# Single-residue changes in a minibinder against a Bradyrhizobium DUF3305 protein

The target was a DUF3305 domain-containing protein from Bradyrhizobium.

Target sequence: MISTALAHIPIGVVVERRKARSAWADTLWRPVLVFGGRPAANAWTRLGGGEDQSLFYAGEAIIELHRTEANNYRDNLLSGRPSVWVNMRPTASEPPYELRAATVDPAEGEAFTDAASNLVEAVSMPSEVAEILRGFVAEHYVERPFVKRARSQQSTISRNWTHGDAGE

Starting binder sequence: PSEEERRRALRRALAIVYQLIEQLFERDADDPDIVETVRDYARGLGKLFGLSDEEVERLLERARRAFEAQ

The two are predicted to dock like this:
Amino acid sequence: MISTALAHIPIGVVVERRKARSAWADTLWRPVLVFGGRPAANAWTRLGGGEDQSLFYAGEAIIELHRTEANNYRDNLLSGRPSVWVNMRPTASEPPYELRAATVDPAEGEAFTDAASNLVEAVSMPSEVAEILRGFVAEHYVERPFVKRARSQQSTISRNWTHGDAGE
Amino acid sequence: PSEEERRRALRRALAIVYQLIEQLFERDADDPDIVETVRDYARGLGKLFGLSDEEVERLLERARRAFEAQ
Repeated sequence: MISTALAHIPIGVVVERRKARSAWADTLWRPVLVFGGRPAANAWTRLGGGEDQSLFYAGEAIIELHRTEANNYRDNLLSGRPSVWVNMRPTASEPPYELRAATVDPAEGEAFTDAASNLVEAVSMPSEVAEILRGFVAEHYVERPFVKRARSQQSTISRNWTHGDAGE
Repeated sequence: PSEEERRRALRRALAIVYQLIEQLFERDADDPDIVETVRDYARGLGKLFGLSDEEVERLLERARRAFEAQ
């Protein structure tokens, strides 16, 4: 399937691993931040921490921007907390997740949770991404949505109906 | 790397460090090891952007001073 995206924003994703210690508890993973660009590092490079919590560079993702979704991008930017949704799919091995997708479209972000086993988090949108997204919105969806002439057509239809019915 | 590329990397690293400080202190403000954890994370992130440990320590000190000046 060929992508219809007009723009691509490369990002890096950082995840935290926290070790919960009990007879029944396991390691917990969570995306905690994203940044613009691609560092020269392998996915799952350990960034620091100790035995109980540690940070990893999970790899890169590409945010795709589509003209048809510009309203959703604008809503994100105008929200109280512009966000990037990160979607990570479970694996059967170590590391227990892989980075699947990232989006700045809140509707797409909500849809990520349809896969109940996936790890989905909204993290703060970095300024580099916000700058690109603002430019995209300004260029591709500043105009009025398509406004069909249904009121004018309905008025014409009503006028015809009224004339024919009223005879007046 | 050019001066502009280096300045961009420093700004990116500072923003990420500041965000980490806010997240970790909000979550784990009572953890006595939180400062060292933040430092360790910041060094790792600095390496991603080609910064030395010394450059990262300077960014952390700038962030600390900015935080105290509020």

No experiment stands behind the structures or binding outcomes described here; all are computed predictions.

## 1. G44L

Predicted binding under G44L was severely impaired relative to the starting design, the first reference. Gly44, in the binder's second helix, had only grazed target Leu47, and with leucine there the binder could not be placed reliably. Glycine has no side chain, so it probably let the helix lie closer to the target than leucine could.

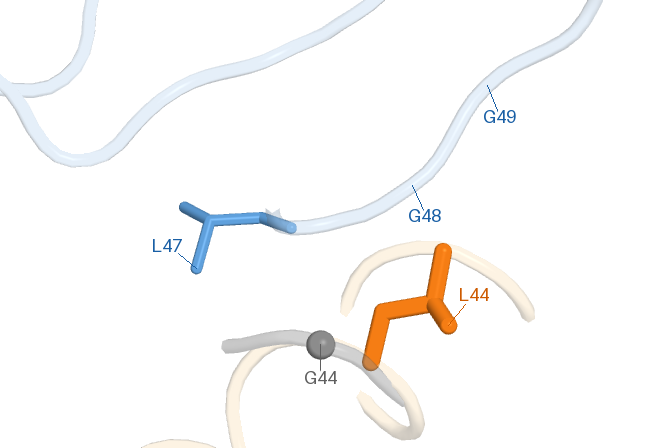
G44L beside target Leu47, Gly48 and Gly49, with the old residue in gray, the new in orange and the target's in blue. Throughout, dashed lines are the polar contacts of just the one model drawn; some don't hold up in repeat predictions, and the text doesn't count them.

## 2. Y41L

Once Y41L was introduced, the design became a weaker binder in the prediction. Tyr41, in the binder's second helix, had rested against target Gly48, Gly49, Ser54 and Leu55, hydrogen-bonding to Glu16 and the Ser54 backbone. Leucine kept only the Leu55 contact. The binder also shifted, and its Gln23 and Arg27 lost their bonds to target Val32 and Glu16, suggesting that the ring had helped seat both helices.

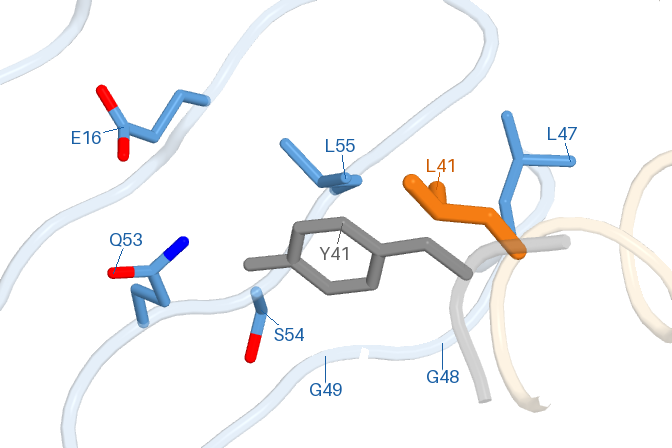
Y41L with target Glu16, Gly48, Gly49, Ser54 and Leu55.

## 3. F49Y

Carrying F49Y, the candidate was expected to bind far more weakly than the reference. Phe49, in the binder's second helix, had leaned on target Phe35; tyrosine gave no dependable binding arrangement. Its extra hydroxyl may have been crowded, or buried without a hydrogen-bond partner.

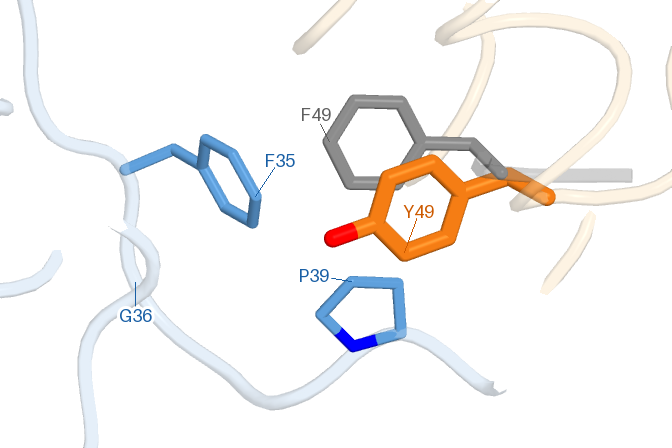
F49Y, laid onto the earlier design's pose, near target Phe35, Gly36 and Pro39.

## 4. G44M

For G44M, computed affinity was greatly diminished versus the reference. The light contact between binder Gly44 and target Leu47 gave way to an uncertain placement of the whole binder. Flexible methionine fared like branched leucine, which pointed to a lack of room.

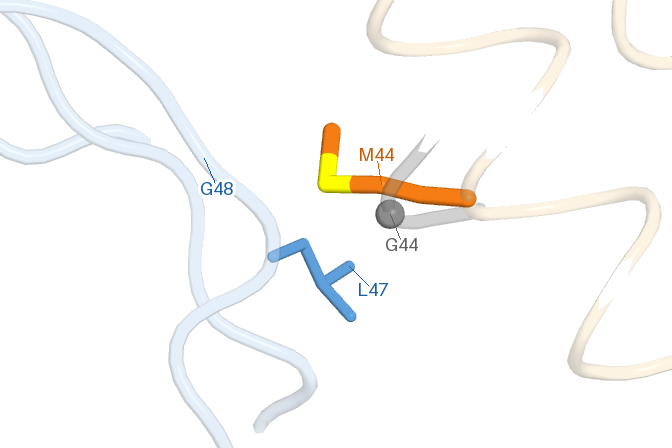
G44M next to target Leu47 and Gly48.

## 5. L48A

Modelled binding under L48A was badly impaired. Leu48, in the binder's second helix, had nestled among target Phe35, Pro39, Leu47 and Tyr57, whereas alanine yielded no trustworthy complex. A methyl group was probably too small to fill this hydrophobic patch.

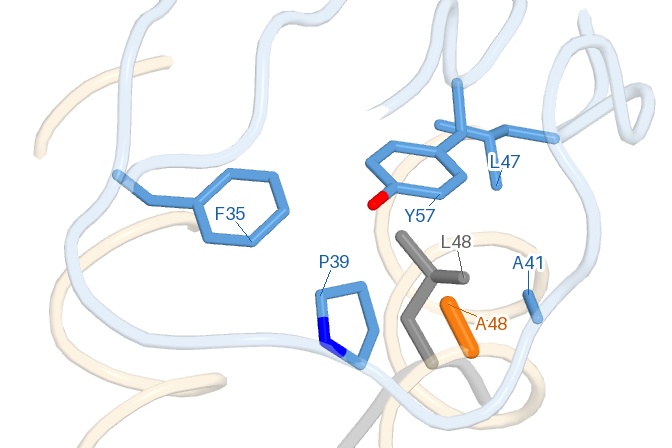
L48A among target Phe35, Pro39, Leu47 and Tyr57.

## 6. Q19E

Once Q19E was introduced, the design was predicted to bind more tightly, and it became the reference. Gln19, in the binder's first helix, had brushed target Val32, Leu33 and Ser124. Glutamate, similar in size but negatively charged, settled against Leu33, while binder Tyr41 lost its hydrogen bond to target Glu16. These contacts did not readily explain the gain.

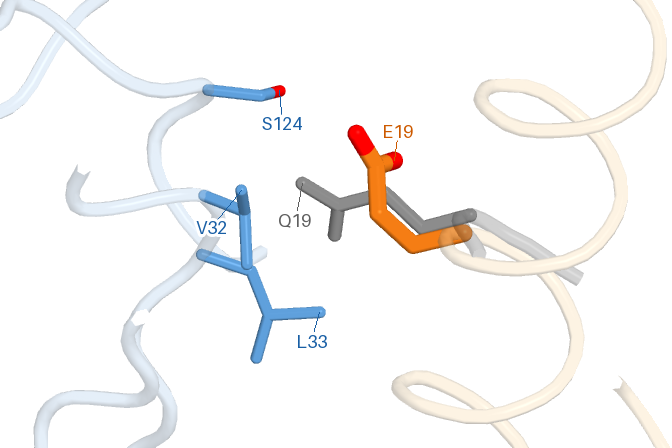
Q19E near target Val32, Leu33 and Ser124.

## 7. L48M

Carrying L48M, the candidate was expected to bind about as well as the reference, and leucine stayed. Methionine kept leucine's target partners and added Ala41, while binder Tyr41 stopped resting on target Ser54. Set beside the alanine result, this suggested that hydrophobic bulk mattered more than exact shape.

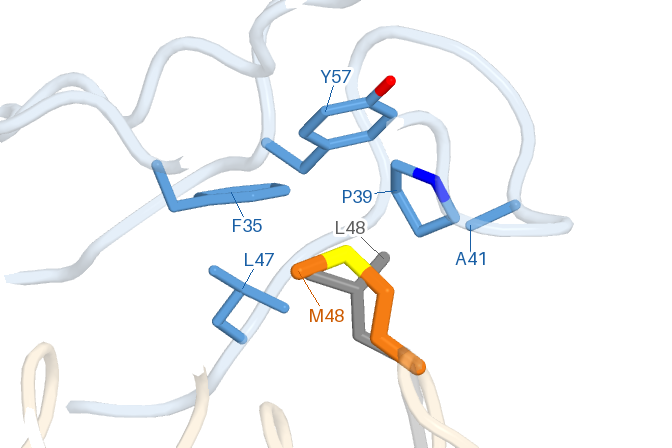
L48M among target Phe35, Pro39, Ala41, Leu47 and Tyr57.

## 8. Q23V

For Q23V, predicted affinity fell far below that of the reference. Gln23, in the binder's first helix, had hydrogen-bonded to the backbone of target Val32, a strand residue; valine made no lasting contact. Its short side chain cannot form that bond and is less suited to helices, and either property may have contributed.

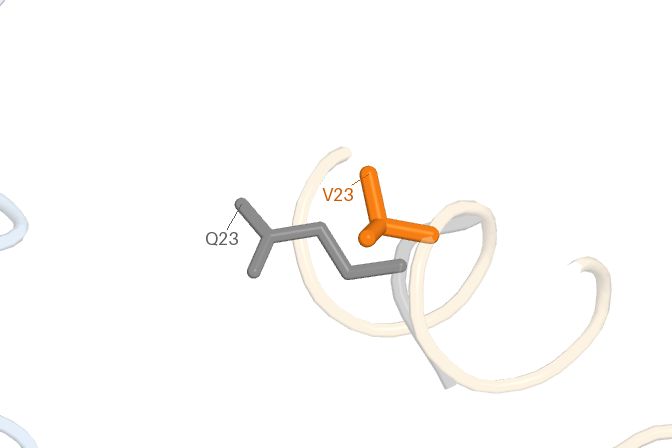
Q23V, with the old binder laid onto the new pose and no target residue close enough to draw.

## 9. D40T

Computed binding under D40T was impaired. Asp40, in the binder's second helix, had hydrogen-bonded to the backbone of target Gly49, in a loop, whereas threonine lay against Gly48. Binder Arg12 also lost its packing against target Gly36. Binder Tyr41 regained its bond to target Glu16, apparently without making up the difference.

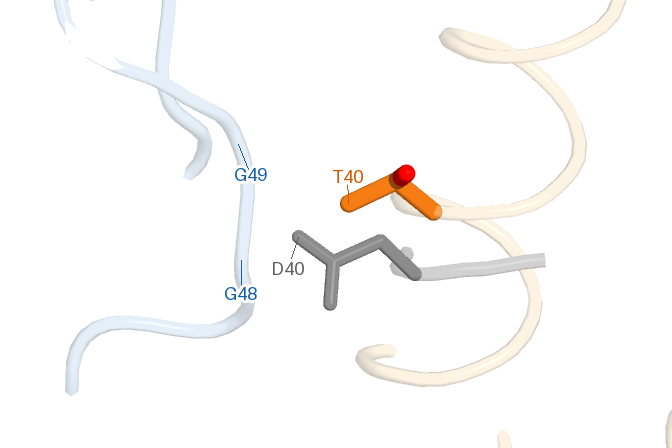
D40T beside target Gly48 and Gly49.

## 10. E19Y

With E19Y introduced, the design became a weaker predicted binder. Tyrosine kept glutamate's contact with target Leu33, added packing against Val32 and hydrogen-bonded to the Val32 backbone. However, binder Gln23 lost its own bond to that backbone, and binder Leu20 came off Leu33. The large ring seemed to gain contacts at its neighbours' expense.

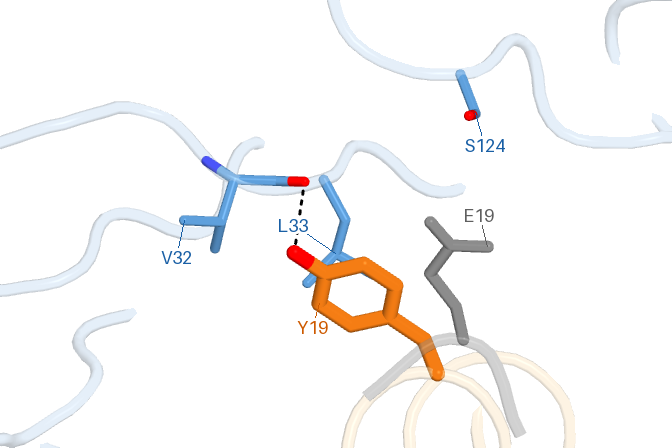
E19Y with target Val32, Leu33 and Ser124.

## 11. E19K

Carrying E19K, the candidate was modelled as a much weaker binder than the reference. Lysine gave up the contact with target Leu33 and only skimmed Ser124. A long, positive side chain appeared ill-suited here, although the contacts revealed no specific repulsion.

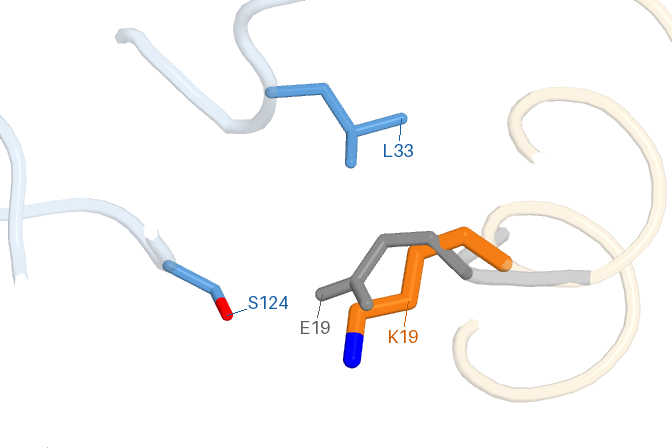
E19K near target Leu33 and Ser124.

## 12. G44L

For G44L, now made on the reference containing Glu19, predicted affinity dropped sharply. Binder Gly44 had still sat just within reach of target Leu47, and leucine again left the complex unresolved. The change in the other helix had evidently not relieved the presumed crowding.

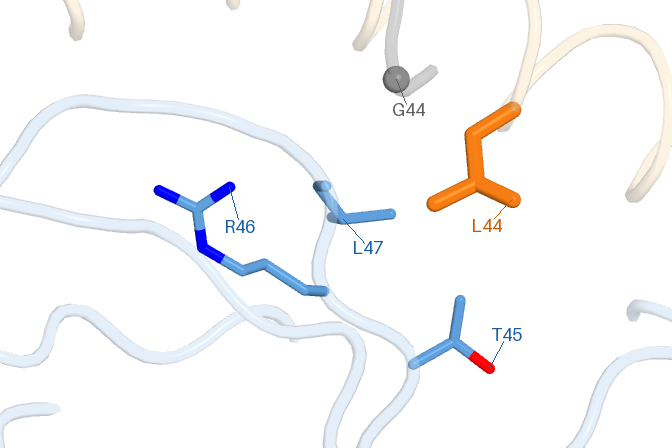
G44L beside target Thr45, Arg46 and Leu47.

## 13. L10K

Predicted binding under L10K was improved, and the change joined Q19E in the reference. Neither leucine nor lysine at this first-helix position touched the target consistently. Elsewhere, binder Glu19 came against target Ser127, hydrogen-bonding to its side chain and backbone, while binder Arg12 and Ile16 left target Gly36 and Leu33, respectively. The benefit was presumably indirect, perhaps through a reseating of the helix.

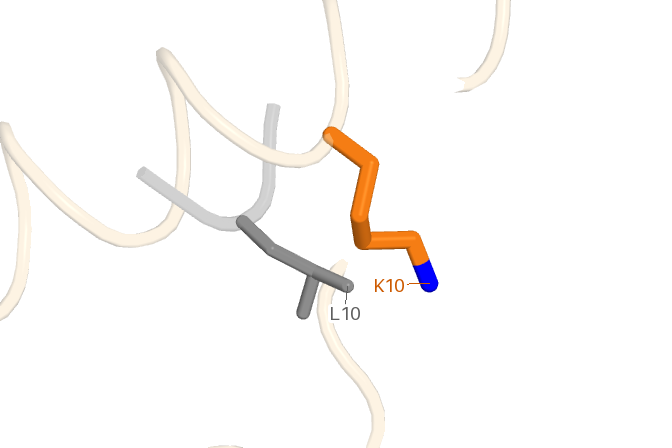
L10K, with the old binder laid onto the new pose and no target residue near enough to show.

## 14. E19N

Once E19N was introduced, modelled binding was neither tighter nor weaker, and glutamate stayed. Asparagine kept a hydrogen bond to target Ser127 but lacked glutamate's backbone bond and its packing against Pro126 and Ser127. At target Glu128, binder Ile16 gained a contact and binder Arg12 lost its salt bridge. In this setting, a compact polar group seemed sufficient without a negative charge.

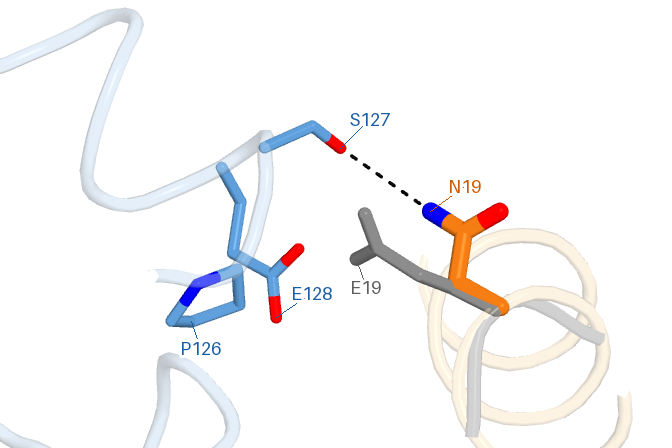
E19N with target Pro126, Ser127 and Glu128.

## 15. Y41H

Carrying Y41H, the candidate was predicted to bind much like the reference, which was kept. Histidine still lay against target Ser54 and Leu55 but lost tyrosine's contacts with Gly48 and Gly49 and its hydrogen bond to Gln53. Binder Arg12 regained its bond to the target's Gly36 backbone. Given the earlier leucine result, a flat aromatic ring may have been the important feature.

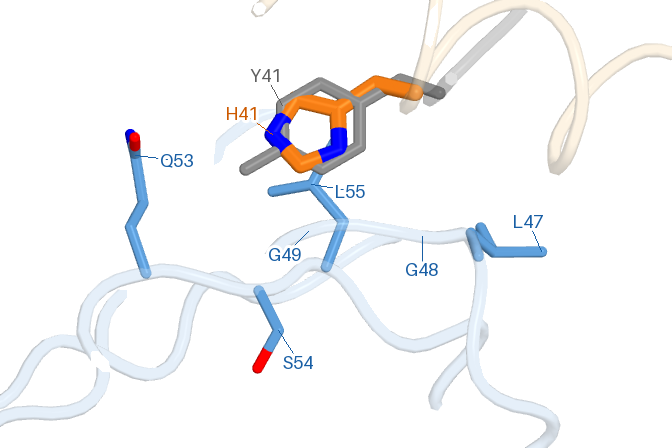
Y41H with target Gly48, Gly49, Gln53, Ser54 and Leu55.

## 16. D28Y

For D28Y, computed affinity improved over the reference, and the change was kept. Asp28, in the binder's first helix, had formed a salt bridge with target Arg18 in the starting design, but by now only grazed target Gln53. Tyrosine lay against Gln53 and target Glu16 and hydrogen-bonded to the latter. Its longer reach and ability to donate a hydrogen bond probably suited this acidic partner.

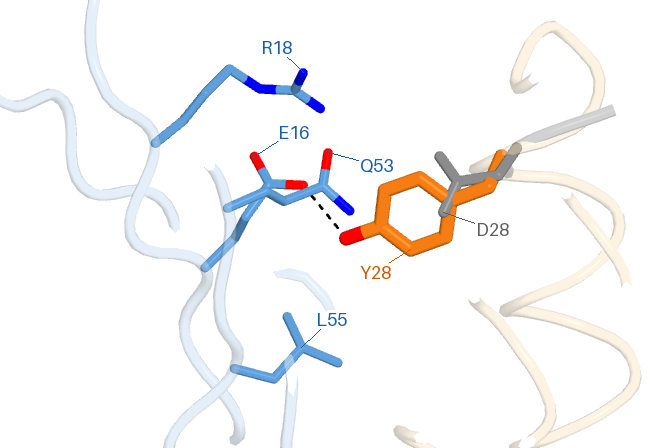
D28Y among target Glu16, Arg18, Gln53 and Leu55.

## The resulting complex

The best design overall combined L10K, Q19E and D28Y. It was predicted to bind far better than the starting design, and its interface was modelled with confidence.

Final binder sequence: PSEEERRRAKRRALAIVYELIEQLFERYADDPDIVETVRDYARGLGKLFGLSDEEVERLLERARRAFEAQ

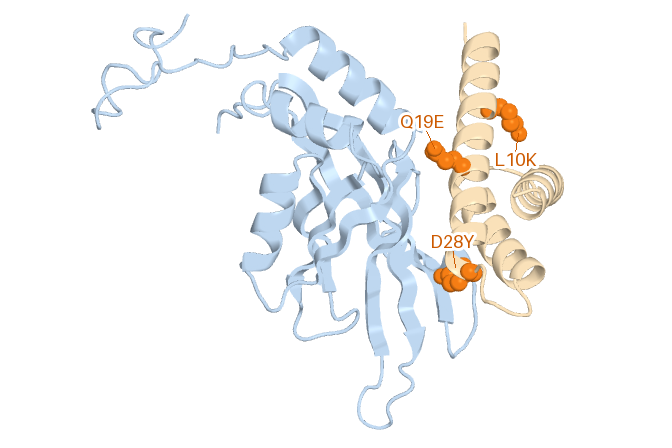
The whole final complex, with the target in pale blue, the binder in pale orange and side chains that differ from the start as orange spheres.

## What this target wants from a binder

On the binder's second helix, the predictions favored a close hydrophobic fit: glycine at position 44, leucine or methionine at 48 against target Phe35, Pro39 and Tyr57, and phenylalanine at 49 against Phe35. They also favored tyrosine or histidine at 41, over target Ser54 and Leu55, and aspartate at 40, bonded to the target's Gly49 backbone.

On the first helix, they favored glutamate or asparagine at 19, reaching target Ser127, tyrosine at 28, reaching target Glu16, and lysine over leucine at 10, outside the interface. Glutamine was preferred to valine at 23, although it ended up resting on target Leu33 without its earlier backbone bond. Binder Ile16, Leu20 and Leu24 together covered target Leu33 and Phe35, and binder Arg12 and Arg27 formed salt bridges with target Glu128 and Glu16, but these positions were never varied.

The predictions weighed most heavily against bulk at binder position 44, alanine at 48, an added hydroxyl at 49, valine at 23 and lysine at 19. Less severely, they also disfavored leucine at 41, threonine at 40 and tyrosine at 19.